# Mutating a minibinder against a Streptomyces fibronectin type-III domain-containing protein

The target is a fibronectin type-III domain-containing protein from Streptomyces.

Target sequence: MNISMRKRAATVLTAAAIMVGGTMTVGASTAAAADIPPNVKFYYNNLGGGTYGIIGYSGNSVVGTGYWYADGDKLQAVDPSRDGYGIAAYLGTSPVREASTYGHNSPYTATKTGNLPEGRKYSFWICLGGNDGQICSDTLTVAA

Starting binder: QKKKQEKEDKKALKRIFNIFLWPVEVLIVVVIEDVLKGEPGVEENQDKFIDAEYDAQTEDASPKVKKIAKKIFKFLKKILKLLVKIAEALKAQ

Predicted starting complex, target first:
Amino acid sequence: MNISMRKRAATVLTAAAIMVGGTMTVGASTAAAADIPPNVKFYYNNLGGGTYGIIGYSGNSVVGTGYWYADGDKLQAVDPSRDGYGIAAYLGTSPVREASTYGHNSPYTATKTGNLPEGRKYSFWICLGGNDGQICSDTLTVAA
Amino acid sequence: QKKKQEKEDKKALKRIFNIFLWPVEVLIVVVIEDVLKGEPGVEENQDKFIDAEYDAQTEDASPKVKKIAKKIFKFLKKILKLLVKIAEALKAQ
């Protein structure tokens, strides 16, 4: 039996860590470059089935979401709005694999696929910004 | 055969449902923080996020899955609006 929505809401209001389903890491940004969004926060989750997600915020605005899907060896970056900032998702292959929304009008979804050795471990992360500067999340270890 | 398509639809809906649960949990944390800080535009920003996620997650989905997912994501928008109101009420205490 799943926890009722009322119980989940009460739990979040009294403790922030339990219901995210993973670690919550807050990244700091500097405002030195024009493309780098201010006040960046990242939220991370293992979504099951070899799928991982990272959401990037600037203040109260979502900048984008990156996904890794082990099923199909798929890297995805989703840019939801025309706020002047994009998102790129990365996989630590040699060379690094990128799915980038930089230079595209929002909303936009970038996708990159390509076969990888089954079960091989790679770093997965996202960056927010654009071609002239970006701020990046911590890495997650994912498998192909 | 129709059963192969139905099996693919169920797999797609399970994936979308898993992603749906994560945004709710993340958005609850962010919404509460932003409302307590007095940040403007919280509901509009969450609506944009949900719309983009709907488009991304249903990009390759059958029309049946798109219709079901649209109802789910619309319901999520309503839940998040309620959570904003609850957080505002808690701040006012």

All structures and binding changes described here come from computation, not experiment.

## p.Glu33Trp

The p.Glu33Trp mutation is predicted to be neutral. Glu33, on the binder's first helix, has no lasting contact with the target, and the tryptophan mutant cannot be placed reliably enough to interpret. The starting design stays.

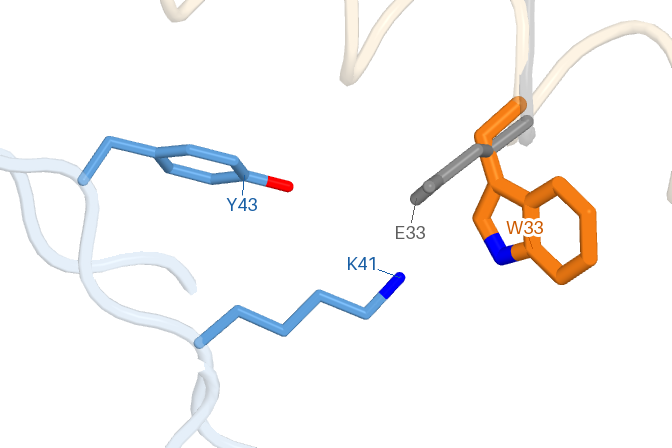
The p.Glu33Trp mutant overlaid on the earlier pose, with the old side chain gray, the new one orange, and target Lys41 and Tyr43 blue. These views use one predicted model apiece and draw its polar contacts as dashes; the discussion ignores those that don't recur across predictions.

## p.Asn18Lys

Computed binding goes up with p.Asn18Lys, making this the best design so far. The helix 1 asparagine only grazes target Leu47, while the longer lysine brushes Gly48 too. Such light contacts offer little explanation for the gain.

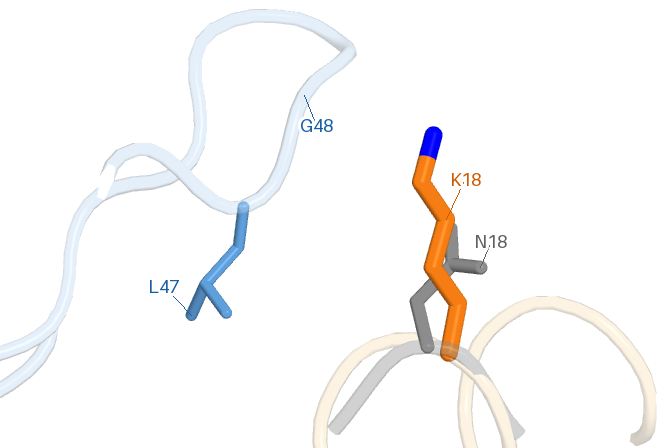
The p.Asn18Lys site beside target Leu47 and Gly48.

## p.Val29Glu/p.Glu88Lys

The pair p.Val29Glu/p.Glu88Lys is computed to be favorable, and both are kept. On helix 1, Val29 has no regular partner and glutamate merely skims target Ser4; binder position 88, on helix 3, stays clear of the target either way. The redistributed charge may help, but the contacts do not settle it.

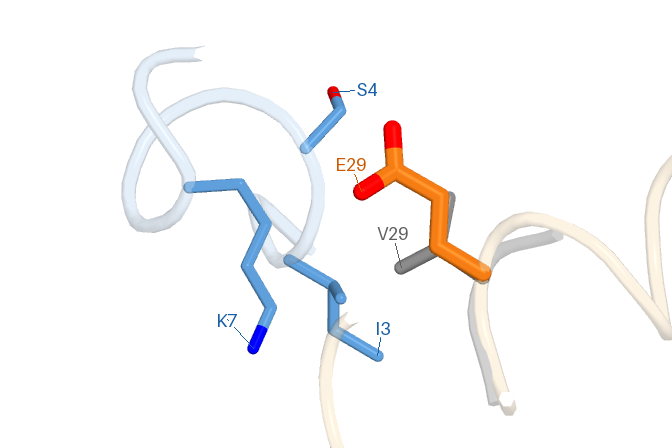
The p.Val29Glu site with target Ile3, Ser4 and Lys7, the old binder overlaid on the new pose.

## p.Pro23Leu/p.Asp55Ala

With p.Pro23Leu/p.Asp55Ala, computed binding rises sharply, and both mutations carry forward. Binder Leu23 actually touches target Ile55 less than the proline does, and position 55 on helix 2 makes no stable contact before or after.

Elsewhere, binder Lys11 gains a salt bridge to target Asp71, although binder Glu8 also nears that like charge. Binder Lys18 settles against target Leu47, while binder Val26 leaves target Ile55. Removing a proline plausibly regularizes helix 1, and alanine suits a helix better than aspartate, but their contributions cannot be separated.

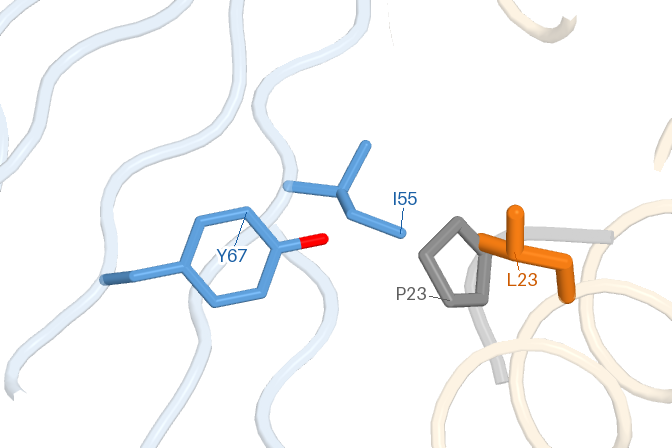
The p.Pro23Leu site near target Ile55 and Tyr67.

## p.Val30Thr/p.Gln46Asn

The p.Val30Thr/p.Gln46Asn mutant is predicted to be strongly deleterious. In the best design so far, Val30 rests against target Tyr43, Tyr57 and Asn60, and Gln46 on helix 2 hydrogen-bonds to target Tyr57 and the Asn60 backbone. The mutant has no trustworthy pose. Threonine may be too polar for this patch, or asparagine too short for those bonds.

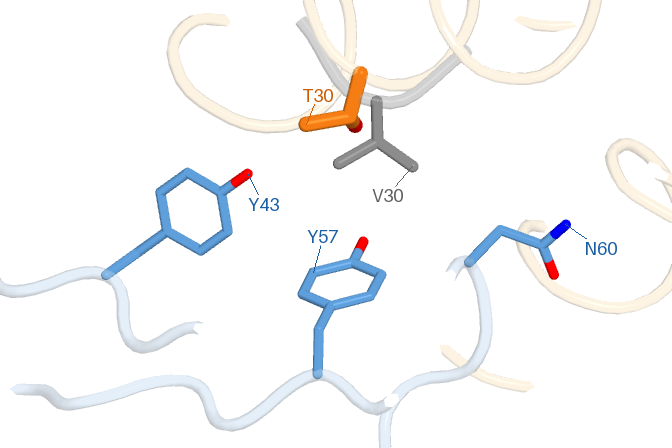
The p.Val30Thr mutation overlaid on the earlier pose, with target Tyr43, Tyr57 and Asn60.

## p.Lys48Trp/p.Phe49Leu

Computed binding goes down for p.Lys48Trp/p.Phe49Leu. On helix 2, Trp48 leans on target Ser81, where lysine only brushes Pro80 and Ser81. Binder Leu49 keeps target Val62 but loses Ile55, and binder Val30 and Asn45 lose contacts with target Asn60. New packing by binder Trp22 and Val26 apparently does not compensate.

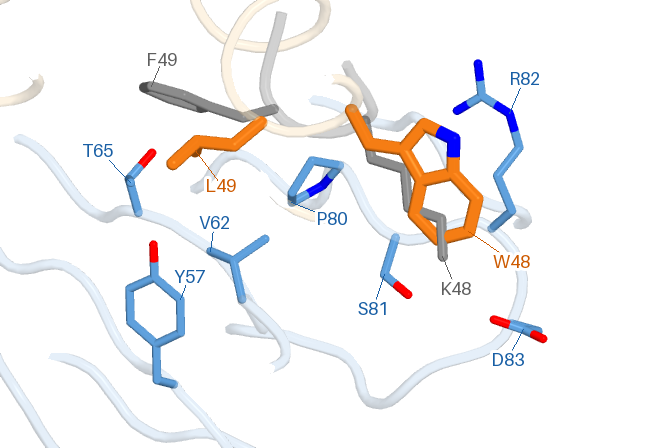
The p.Lys48Trp/p.Phe49Leu sites with target Tyr57, Val62, Pro80 and Ser81.

## p.Arg15Tyr/p.Gln57Ile

Together, p.Arg15Tyr/p.Gln57Ile are computed to be highly unfavorable. Arg15 on helix 1 lies across target Thr51 and Tyr69; tyrosine retains only Tyr69. On helix 2, Ile57 trades glutamine's hydrogen bond to target Tyr69 for packing against Tyr67. Disturbing both of these Tyr69 partners may outweigh a new salt bridge from binder Asp60 to target Lys74.

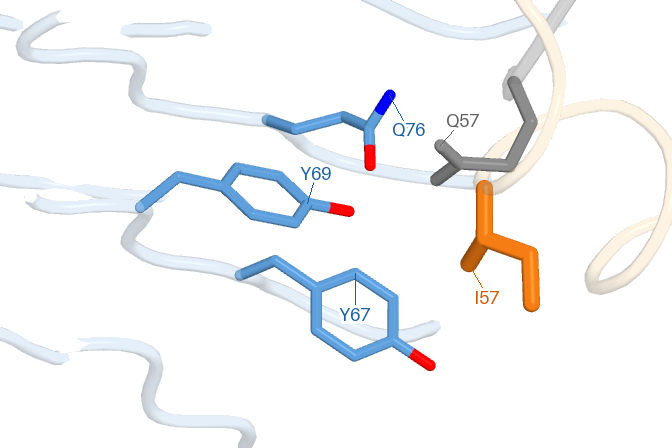
The p.Gln57Ile site with target Tyr67, Tyr69 and Gln76.

## p.Val30Leu/p.Ala52Met

The prediction for p.Val30Leu/p.Ala52Met is deleterious. Binder Leu30 holds target Tyr43 and Tyr57 but releases Asn60. On helix 2, Met52 extends beyond alanine's partner, target Pro80, to Val78, Pro107 and Tyr108. The salt bridge to target Lys41 passes from binder Glu29 to Glu33, suggesting that the added bulk shifts the fit.

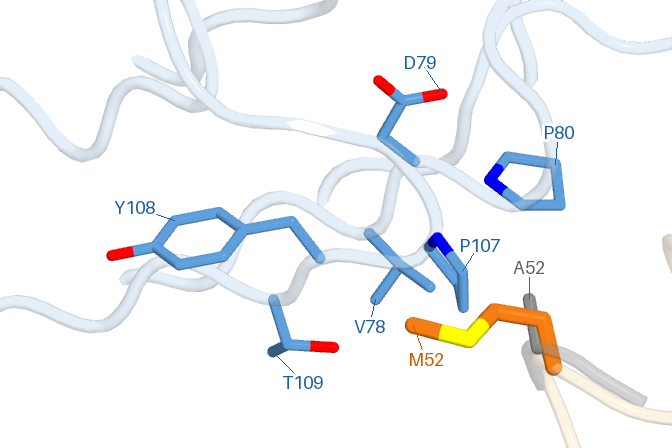
The p.Ala52Met site among target Val78, Pro80, Pro107 and Tyr108.

## p.Ala52Ile/p.Glu59Asp

Introducing p.Ala52Ile/p.Glu59Asp lowers computed binding. Binder Ile52 reaches target Pro107 as well as Pro80, while the shorter Asp59, in a binder loop, gives up faint contacts with target Gln76, Thr109 and Thr111. Position 52 may prefer a small residue, though neither enlargement is tested alone.

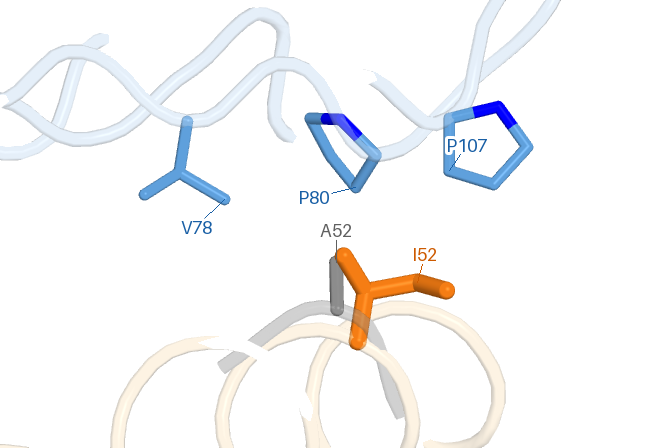
The p.Ala52Ile site beside target Val78, Pro80 and Pro107.

## p.Arg15Lys/p.Trp22Leu

Computed binding falls steeply with p.Arg15Lys/p.Trp22Leu. Trp22 on helix 1 normally spreads over the target's strands, touching Tyr43, Tyr44, Asn45, Leu47, Gly53, Ile54 and Ile55. Leucine probably cannot cover that surface, and lysine may replace arginine poorly against target Thr51 and Tyr69, but the mutant's placement is uncertain.

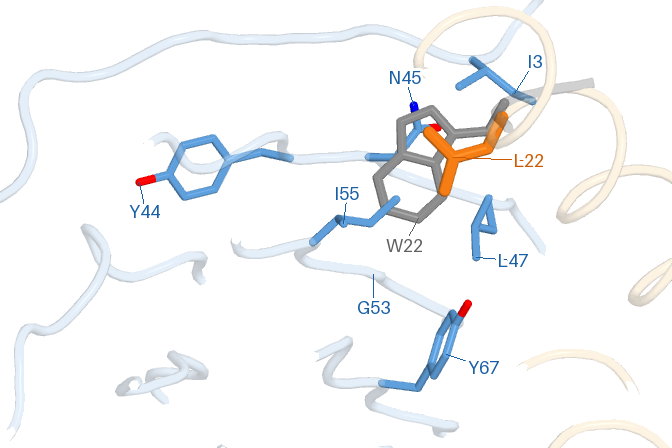
The p.Trp22Leu site with target Asn45, Leu47, Gly53 and Ile55.

## p.Arg15Glu/p.Glu53Gly

The combination p.Arg15Glu/p.Glu53Gly is predicted to be severely deleterious, and yields no dependable pose. Glu53 on helix 2 hydrogen-bonds to target Thr65 and Tyr67 and lies against the latter. Glycine lacks that side chain and may loosen the helix. Reversing the charge at binder position 15, beside target Thr51 and Tyr69, could add to the cost.

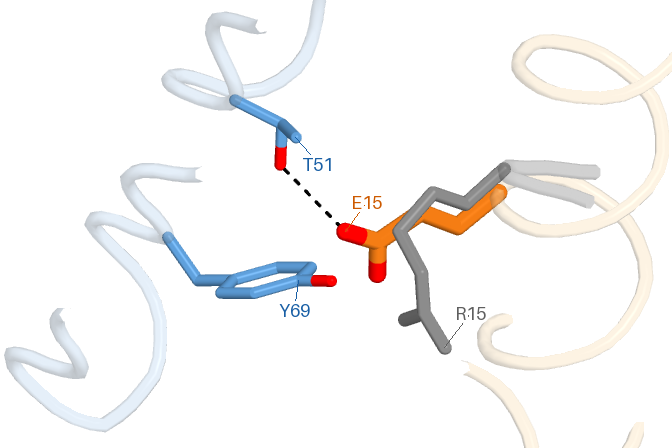
The p.Arg15Glu site near target Thr51 and Tyr69.

## p.Trp22Phe

On its own, p.Trp22Phe is computed to be very unfavorable. Phenylalanine keeps most of tryptophan's partners but misses target Ile54, and binder Val30 and Asn45 lose packing against target Asn60 and Ser61, respectively. Aromaticity alone seems insufficient: the broad indole likely fills the space over target Gly53 better than a single ring.

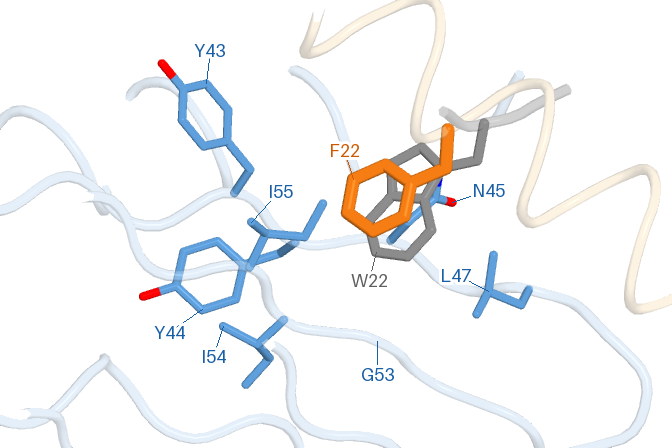
The p.Trp22Phe site with target Tyr43, Leu47, Gly53, Ile54 and Ile55.

## p.Ala56Arg

The p.Ala56Arg mutation reduces computed binding. This helix 2 arginine keeps alanine's contact with target Val78 and adds hydrogen bonds to Tyr69 and Gln76. However, binder Arg15, Ile19 and Glu53 lose their respective contacts with target Tyr69, Tyr67 and Thr65, so the long side chain seems to gain at its neighbors' expense.

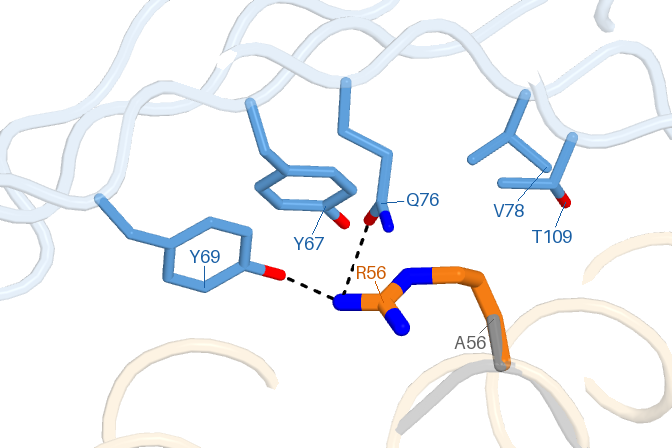
The p.Ala56Arg site with target Tyr69, Gln76 and Val78, the old binder overlaid on the new pose.

## p.Leu27Ile/p.Phe49Ala

The p.Leu27Ile/p.Phe49Ala mutant is computed to be unfavorable. Position 27 on helix 1 loses a glancing contact with target Tyr57. Binder Ala49 still meets target Val62 but not Ile55, which binder Val26 picks up, and binder Glu53 loses its bond to target Thr65. As with Leu49, the missing ring is a plausible cause.

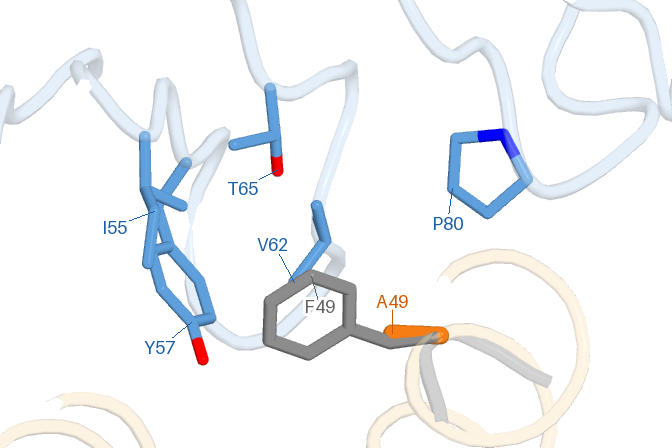
The p.Phe49Ala site with target Ile55, Val62 and Thr65.

## p.Lys18Arg/p.Glu39Asp

Computed binding is essentially unchanged by p.Lys18Arg/p.Glu39Asp, so neither is kept. Binder Arg18 stays against target Leu47 and adds a hydrogen bond to its backbone, while Asp39, in a binder loop, loses a marginal contact with target Asn60. The effects may be small or may cancel.

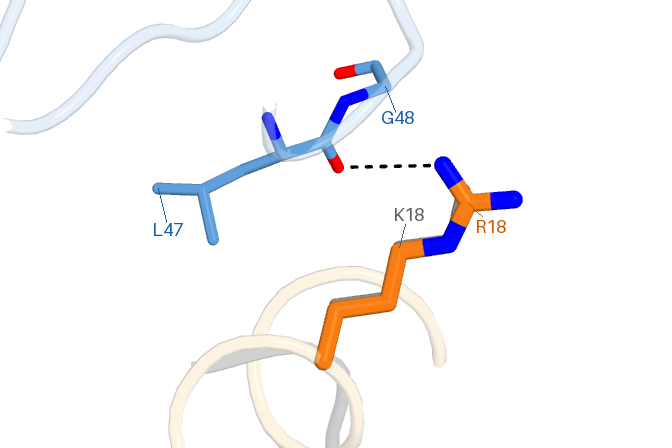
The p.Lys18Arg site beside target Leu47 and Gly48.

## p.Lys18Asn/p.Val26Phe

The p.Lys18Asn/p.Val26Phe mutant is predicted to be beneficial, and both mutations are kept. The binder's restored Asn18 now lies against target Leu47 and hydrogen-bonds to its backbone. On helix 1, Phe26 retains valine's partners, target Tyr43 and Tyr57, and adds Ile55 and Val62.

Binder Asp34 gains a hydrogen bond to target Tyr57, and binder Glu39 and Pro40 engage target Asn60. Losses include binder Phe49's contact with target Ile55 and binder Glu29's salt bridge. The new ring plausibly fills a hydrophobic patch better, but neither mutation can take sole credit.

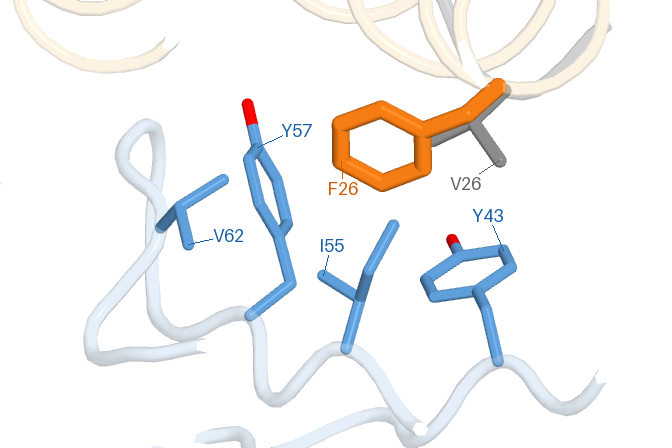
The p.Val26Phe site among target Tyr43, Ile55, Tyr57 and Val62.

## The resulting design and what the target wants

This last mutant is the best overall, with predicted binding far above the start. It carries p.Pro23Leu/p.Val26Phe/p.Val29Glu/p.Asp55Ala/p.Glu88Lys.

Final binder: QKKKQEKEDKKALKRIFNIFLWLVEFLIEVVIEDVLKGEPGVEENQDKFIDAEYAAQTEDASPKVKKIAKKIFKFLKKILKLLVKIAKALKAQ

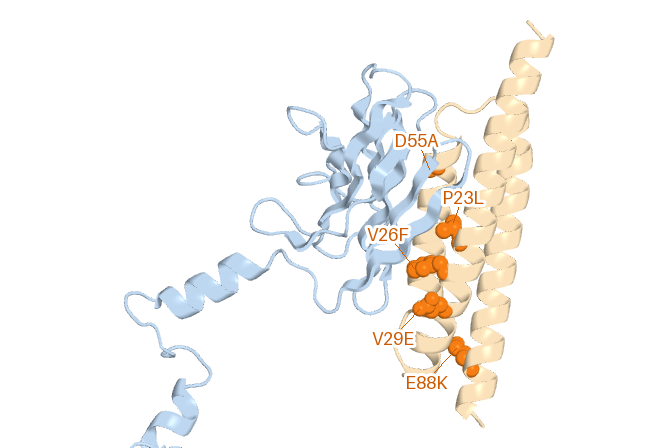
The final complex, with the target pale blue, the binder pale orange, and side chains that differ from the start as orange spheres.

The predictions favor two helices laid across the target's tyrosine-rich strands. On helix 1, the clearest requirement is tryptophan at position 22, over target Gly53. Beside it, the favored binder has Phe26 and a compact Val30 against target Tyr43 and Tyr57, Arg15 against target Tyr69, and leucine rather than proline at position 23.

On helix 2, the predictions favor Phe49 against target Val62, with small Ala52 and Ala56 facing target Pro80 and Val78. Polar Gln46, Glu53 and Gln57 on the binder supply hydrogen bonds to target Tyr57, Tyr67 and Tyr69, respectively.

Apart from positions 22 and 56, these preferences rest on paired mutations and are less certain. The predictions argue against shrinking the binder's aromatic anchors, removing those hydrogen-bonding groups, or enlarging its positions 52 and 56, even when the extra bulk adds contacts.